Side-chain changes in a minibinder against ParA

The starting design is a helical minibinder of 91 residues, modelled with its second, third and fourth helices against a helical surface of the chromosome partitioning protein ParA from Gammaproteobacteria.

Target sequence, possibly a single domain of the protein: MVKQVLNEQLESLHRTLKESPELDSETHELLLKIADDIAKLESNEAGSPELSDAVQEQVIRFEHEHPAIAAILRQLTDTLGRIGV

Starting design: SPGFRRRMEMLAELARRGFSVETIAEYLREIADLARRMSIEQLEAARERAREILRPYRRRPPEPSELVLYYYWLIKAELLEEILEKKRAQQ

Co-folded model of the target and the binder:
């Protein structure tokens, strides 16, 4: 259930990143690394505090200039919060 | 409280610089709720993480592109310190 929701949100993130060529390569790599770390979580596994912090930081960083990315990242941090951190 | 006033002043400064502060305020409320349920050991670890994030800014000021996250971590660190101090005082 939660893992399936995370996977759907990650698919949306990957799709949106492909549609965002204006992002520099370092930013692309950072977001892909975060996505990979989330994807590796086992069912019912809570993410680390470091992972949760990283996602929240990207929401704050991007909400003004890249609202579509920030919206997906917010969905991810909300879903991760349900698991508990 | 003096800590609460300091945090509000930092949020007001971000707002004056044109940053939206609603998401930061939301995440700080969630962090405060979580931190009140954490052990002293967990809070000490969270404080150390905040110190690590902020450590580069002891040697140089944040670049403009770093400013919103710099203030976020400053405010978060102050909040964690306040909660840790209160929890220690209850022992």
């Amino acid at each position: 259930m939660v893992k399936q929701v995370l996977n759907e949100q990650l698919e949306s993130l990957h799709r949106t990143l492909k549609e965002s060529p204006e992002l520099d390569s370092e930013t692309h790599e950072l977001l892909l690394k975060i996505a990979d770390d989330i994807a590796k979580l086992e069912s019912n596994e809570a993410g680390s505090p470091e992972l949760s912090d990283a996602v929240q930081e990207q929401v704050i960083r991007f909400e003004h200039e890249h609202p579509a990315i920030a919206a997906i990242l917010r969905q991810l941090t909300d879903t991760l919060g349900r698991i508990g951190v | 409280s003096p800590g609460f006033r300091r945090r509000m002043e930092m949020l007001a400064e971000l707002a004056r610089r044109g940053f939206s502060v609603e998401t930061i305020a939301e995440y700080l409320r969630e962090i405060a709720d979580l931190a009140r349920r954490m052990s002293i050991e967990q809070l000490e670890a969270a404080r150390e993480r905040a110190r690590e994030i902020l450590r580069p800014y002891r040697r140089r000021p944040p670049e403009p592109s770093e400013l919103v996250l710099y203030y976020y971590w400053l405010i978060k660190a102050e909040l964690l310190e306040e909660i840790l101090e209160k929890k220690r005082a209850q022992q």

The binder's I24, Y27, V68, L69 and Y72 gather around the target's I60. Binder R49 and K76 form salt bridges with target D53, and binder W73 hydrogen-bonds to target E57. On helix 2, binder T23 hydrogen-bonds to target E63 and R74, while binder E26 pairs with the same arginine.

All structures and changes in binding described here are predicted, not measured. Each design is made from the best one so far, called the template, and compared with it.

1. Problem: Does A46→F make the binder stick better to the target? Solution: Yes, predicted binding improves. The alanine in helix 3 has no lasting contact with the target, whereas phenylalanine reaches target P49 and D53, probably covering surface that a methyl group leaves open. Other contacts shift too: binder E30 takes over from Y72 in hydrogen-bonding to target Q56, and binder R49 gains a salt bridge to target E57. This design becomes the template.

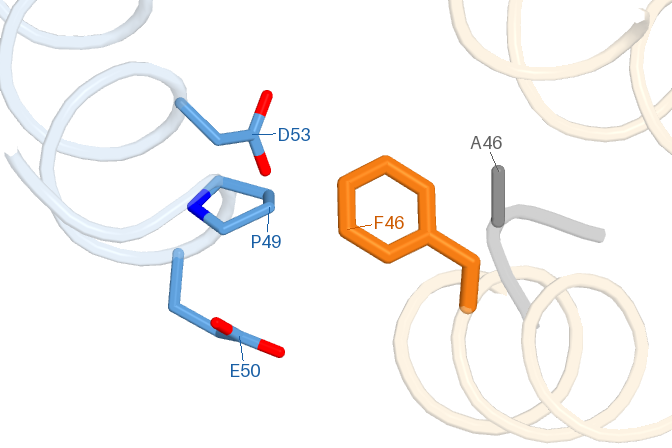
A46→F beside target P49, E50 and D53, with the old side chain gray, the new one orange and the target's residues blue. Dashes in these pictures mark polar contacts in a single prediction; the discussion ignores those that don't recur across predictions.

2. Problem: If the K76→A variant were made, would it lose grip on the target? Solution: Yes, its grip is predicted to loosen greatly. The lysine in helix 4 forms a salt bridge with target D53, and with alanine the binder cannot be placed reliably. This acidic patch seems to need the positive charge, so K76 stays.

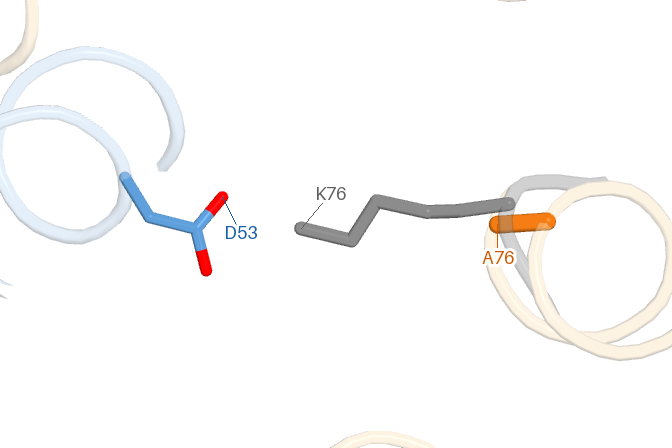
K76→A laid onto the template's pose, with target D53.

3. Problem: Does Y72→K undermine what the template already does well? Solution: Yes, it severely undermines modelled binding. The tyrosine in helix 4 rests against target I60, while the lysine design has no dependable pose. A flexible, charged side chain is probably a poor substitute for a ring beside that hydrophobic residue.

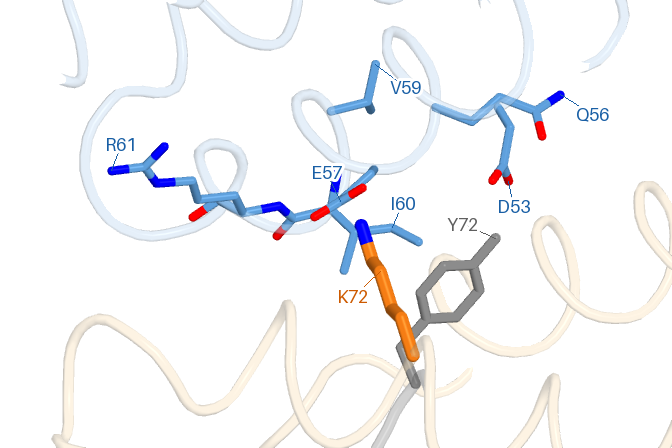
Y72→K overlaid on the template's pose, with target D53, Q56, E57, V59, I60 and R61.

4. Problem: How does L69→Q look for binding? Solution: Very poor; predicted binding deteriorates sharply. Leucine in helix 4 lies against target E57, I60 and R61, and glutamine leaves the binder's placement uncertain. The likely cost is a polar amide where leucine meets an isoleucine and the carbon stems of two charged side chains.

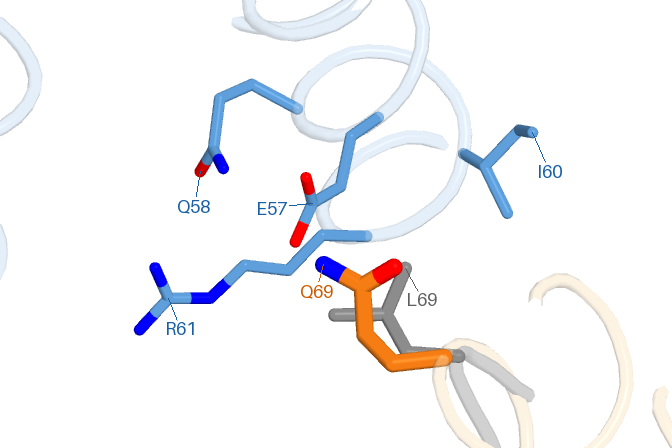
L69→Q set on the template's pose, with target E57, Q58, I60 and R61.

5. Problem: Would F19→S help the binder stick to the target? Solution: No, it makes computed binding far worse. The phenylalanine sits in a loop and leans on target H64; with serine, no convincing complex emerges. A small hydroxyl-bearing side chain presumably cannot replace the broad surface that a ring offers to histidine.

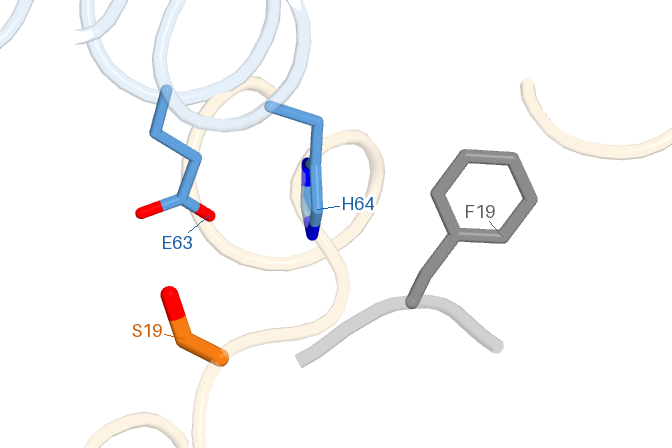
F19→S laid onto the template's pose, with target H64.

6. Problem: Would a binder carrying L69→D lose its grip? Solution: Yes, a much looser grip is expected. Leucine's contacts with target E57, I60 and R61 give way to an unresolved pose. Aspartate may be repelled by target E57, but neutral glutamine also fares badly here, so loss of hydrophobic character is the simpler inference.

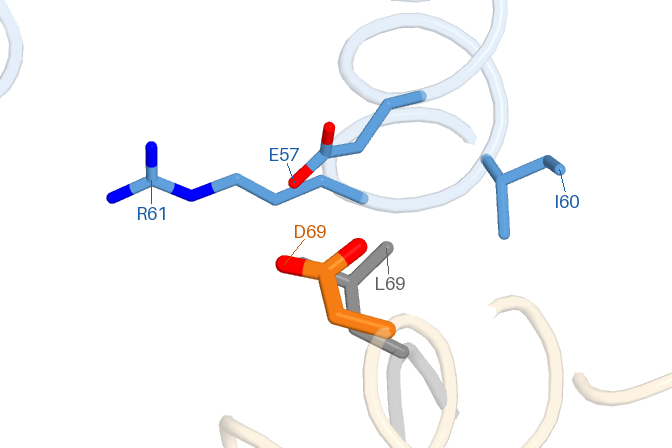
L69→D overlaid on the template's pose, with target E57, I60 and R61.

7. Problem: Does I24→F undercut the template's hold on the target? Solution: Yes, the predicted hold is far weaker. Isoleucine in helix 2 meets target I60, and the phenylalanine design finds no trustworthy fit. Both residues are hydrophobic, which suggests a problem of shape: the ring may be too bulky for this cluster.

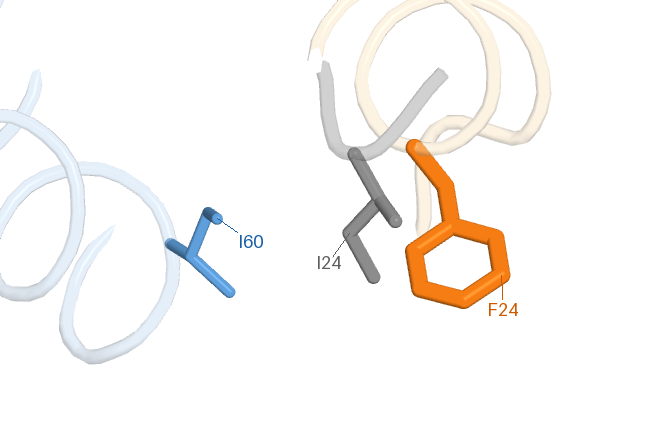
I24→F set on the template's pose, with target I60.

8. Problem: What is the outlook for binding with Y27→F? Solution: Poor; modelled binding falls a long way. The ring in helix 2 still lies across target Q56, V59 and I60 and adds target T77, while binder F19 loses its contact with target H64. These contacts do not readily explain so large a drop from removing a hydroxyl. The template is unchanged.

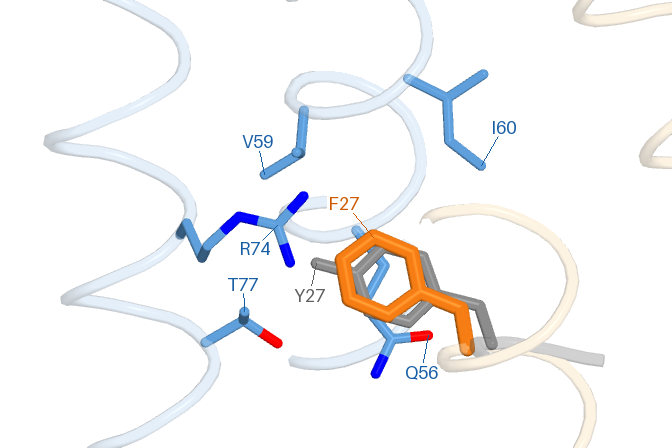
Y27→F with target Q56, V59, I60, R74 and T77.

9. Problem: Does S20→Q make the binder stick any better? Solution: No, predicted binding stays roughly where it was. Both serine and glutamine at this loop position hydrogen-bond to target H64 through the backbone, which probably explains why the swap matters little. The template keeps serine.

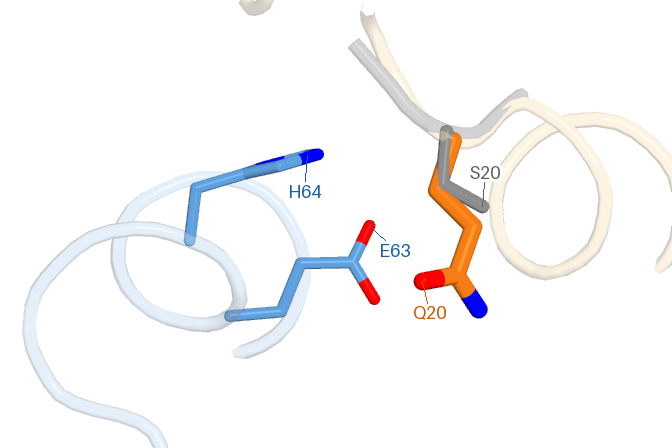
S20→Q with target E63 and H64.

10. Problem: If G18→Q/I31→F/L34→S were made, would the grip slacken? Solution: Yes, the computed grip slackens greatly. In the template, loop residue G18 has no persistent target contact. On binder helix 2, I31 grazes target D53 and Q56, and L34 grazes target P49. The new design cannot be positioned with confidence. Altered loop shape or helix packing could be responsible, but no single change can be blamed.

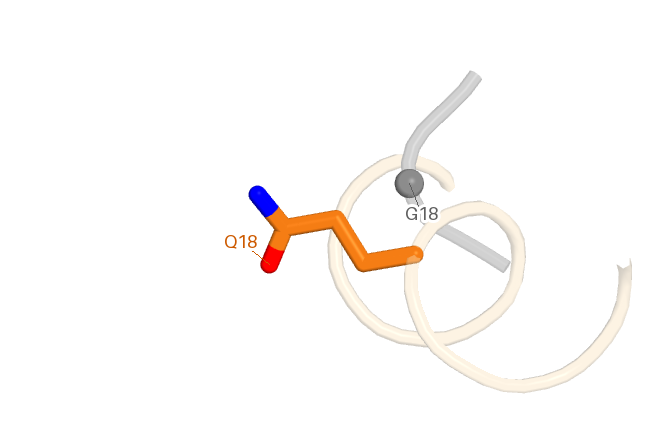
G18→Q laid onto the template's pose, with no target residue near enough to draw.

11. Problem: Does F19→H/S20→N/V68→G undermine the template's strengths? Solution: Yes, predicted binding suffers heavily. Binder F19 and S20 engage target H64, and V68 in helix 4 brushes target I60; after the changes, the pose is uncertain. Histidine is more polar than phenylalanine and glycine tends to destabilize helices, so either may contribute, though the three changes are not separated here.

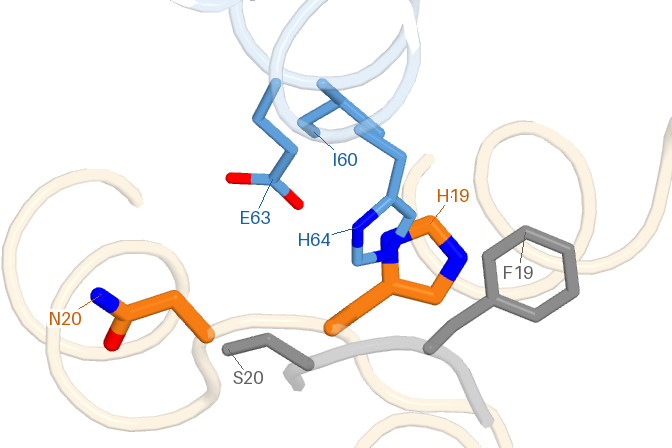
F19→H/S20→N with target I60, E63 and H64.

12. Problem: How does L69→F look for binding? Solution: Poor; computed binding deteriorates, though less than with glutamine or aspartate. Phenylalanine keeps the contacts with target E57 and R61 but loses target I60. Binder V68 now meets target H64, and binder S20 loses its backbone hydrogen bond there. A hydrophobic ring seems partly acceptable, but its bulk may shift the neighboring contacts. Leucine stays.

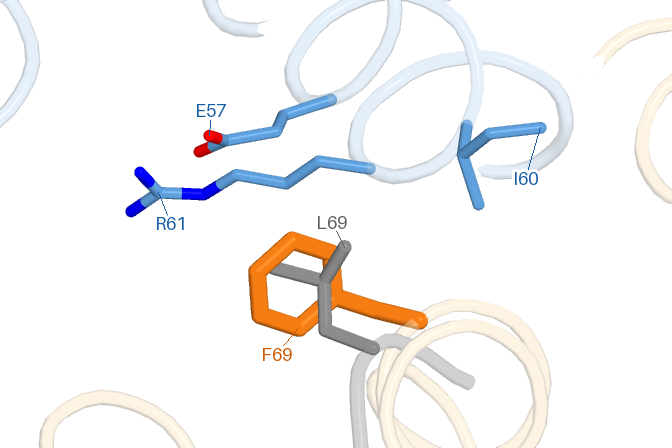
L69→F with target E57, I60 and R61.

13. Problem: Does T23→H/E26→Q/F46→M make the binder stick better? Solution: No, it makes predicted binding much worse. Histidine keeps threonine's hydrogen bond to target E63, but only rests against target R74 instead of bonding to it. Glutamine gives up the salt bridge to that arginine and just skims target D78. Methionine retains target D53 but loses P49. Weaker pairing with target R74 is a plausible cause, although no change is isolated.

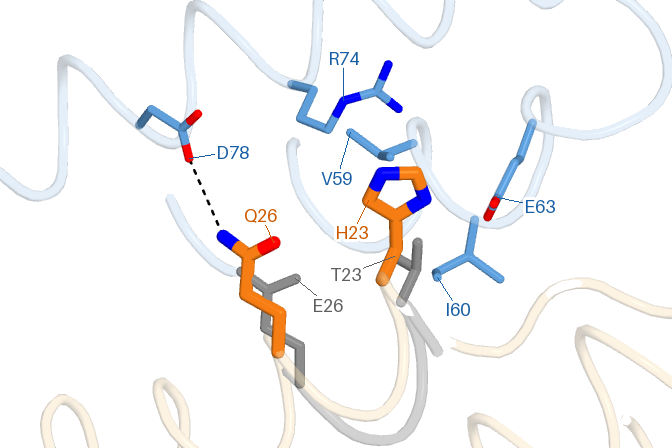
T23→H/E26→Q with target V59, I60, E63, R74 and D78.

14. Problem: Would the E26→R/F46→M/L69→V variant lose grip on the target? Solution: Yes, its grip is expected to loosen. Binder E26 pairs with target R74 while lying near the like-charged target D78; arginine pairs with D78 instead. Methionine holds neither of phenylalanine's contacts, and valine keeps target E57 and R61 but misses I60. Binder T23 also loses its hydrogen bond to target R74. The new salt bridge apparently cannot offset the combined losses.

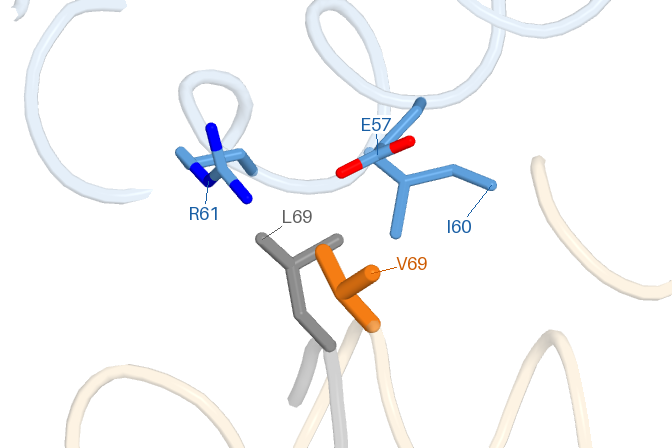
L69→V with target E57, I60 and R61.

15. Problem: Does T23→K work against what the template does well? Solution: Yes, it greatly weakens modelled binding. Threonine hydrogen-bonds to both target E63 and R74, whereas lysine yields no reliable arrangement. A short hydroxyl side chain can serve an acid and a base together, while a long, positive one may crowd the site and repel the arginine.

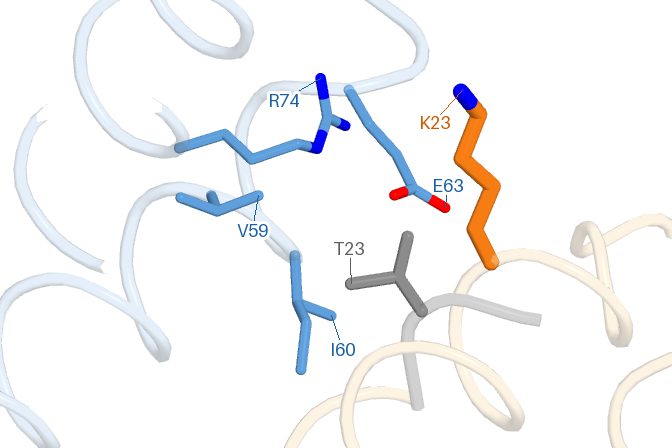
T23→K with target V59, I60, E63 and R74.

16. Problem: How does W73→R look for binding? Solution: Promising: predicted binding improves. Tryptophan in helix 4 lies against target E57, and arginine keeps that contact while adding a salt bridge, which likely suits this acidic surface better. Binder K76 also gains packing against target D53, although binder R49 loses its salt bridges to target D53 and E57. This design, carrying F46 and R73, becomes the template.

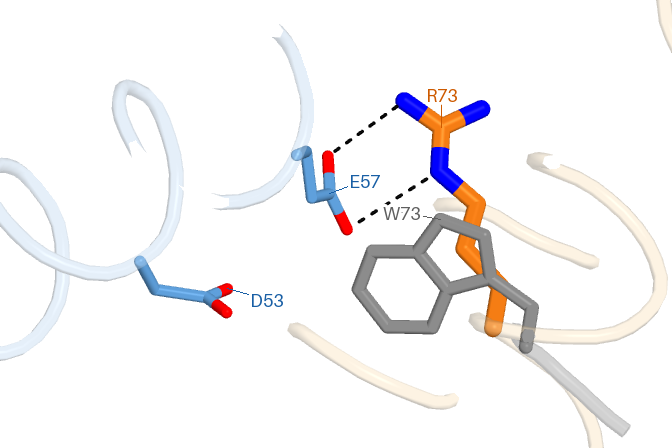
W73→R with target D53 and E57.

17. Problem: Does F19→D give a binder that sticks better? Solution: No, computed binding is far worse. The template's ring contacts target H64, and with aspartate the binder has no clear position. As with serine, the loss of a large nonpolar surface in this loop is the likely reason.

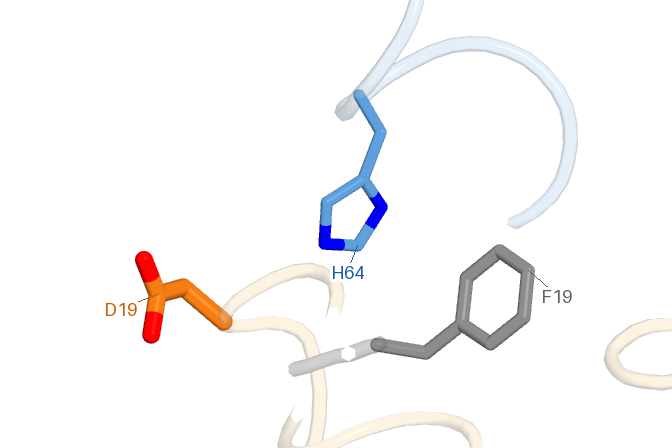
F19→D overlaid on the template's pose, with target H64.

18. Problem: If G18→D were made, would the binder lose grip? Solution: Yes, its predicted grip loosens drastically. The loop glycine only brushes target H64, yet the aspartate design lacks a credible pose. So light a contact explains little; the loop may need a backbone shape that glycine adopts more easily than other residues.

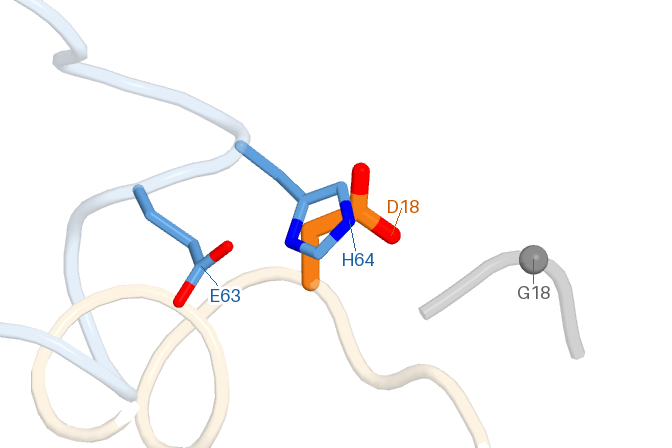
G18→D set on the template's pose, with target E63 and H64.

19. Problem: Does Y27→F/I53→A/V68→P undermine what the template already does well? Solution: No, it builds on it, with better predicted binding. Phenylalanine retains tyrosine's contacts with target Q56, V59 and I60. Binder position 53, in helix 3, grazes target E57 before and after, and proline lightly meets target H64 as well as valine's partner, I60. Binder R49 regains its salt bridge to target D53, while binder K76 loses its packing there. These modest shifts do not single out a cause, and Y27→F alone fares much worse on the earlier template, so its effect may depend on its surroundings. All three changes are carried forward.

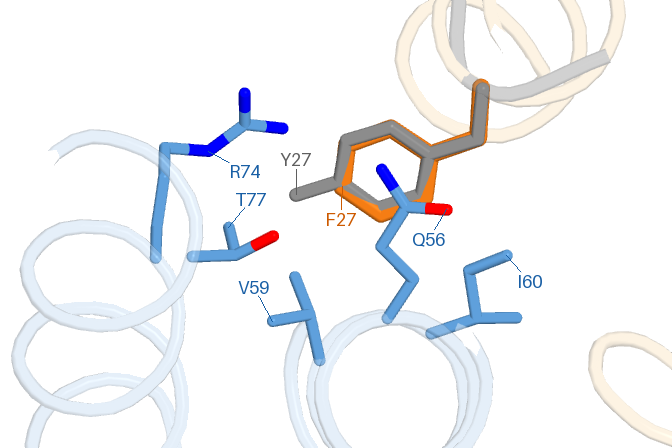
Y27→F with target Q56, V59, I60, R74 and T77.

The best design overall carries Y27→F/A46→F/I53→A/V68→P/W73→R. It is predicted to bind far better than the starting design, and its interface is modelled with confidence.

Final design: SPGFRRRMEMLAELARRGFSVETIAEFLREIADLARRMSIEQLEAFRERAREALRPYRRRPPEPSELPLYYYRLIKAELLEEILEKKRAQQ

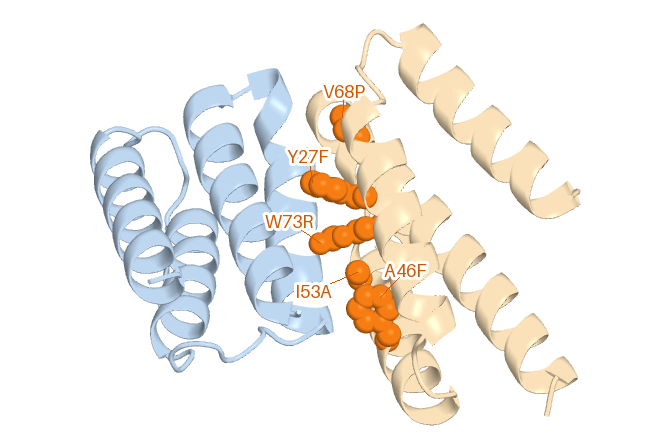
The whole final complex, with the target pale blue, the binder pale orange and the side chains that differ from the start as orange spheres.

What does this target want from a binder? The predictions favor a closely fitted hydrophobic cluster around target I60 and its neighbors: isoleucine at binder position 24, aromatic rings at 27 and 72, and leucine at 69, which in the final complex rests on target E57 and R61. They disfavor polar or charged replacements at 69, lysine at 72, and a bulky phenylalanine at 24 or 69. Phenylalanine at 27 is supported only in the company of binder A53, P68 and R73.

At the target's acidic D53 and E57, the predictions favor long, positive side chains, supplied by binder R49, R73 and K76, and removing the lysine is very costly. Beside them, phenylalanine at binder position 46 is preferred to alanine and covers target P49 and D53.

Toward target E63, H64 and R74, the predictions favor keeping the binder's loop glycine at 18, the ring at 19 and the small hydrogen-bonding threonine at 23. Binder E26 supplies a salt bridge to target R74, though its value is tested only alongside other changes, and binder position 20 bonds through its backbone and tolerates glutamine. The changes to avoid here are aspartate at 18, small polar or acidic residues at 19, and lysine at 23.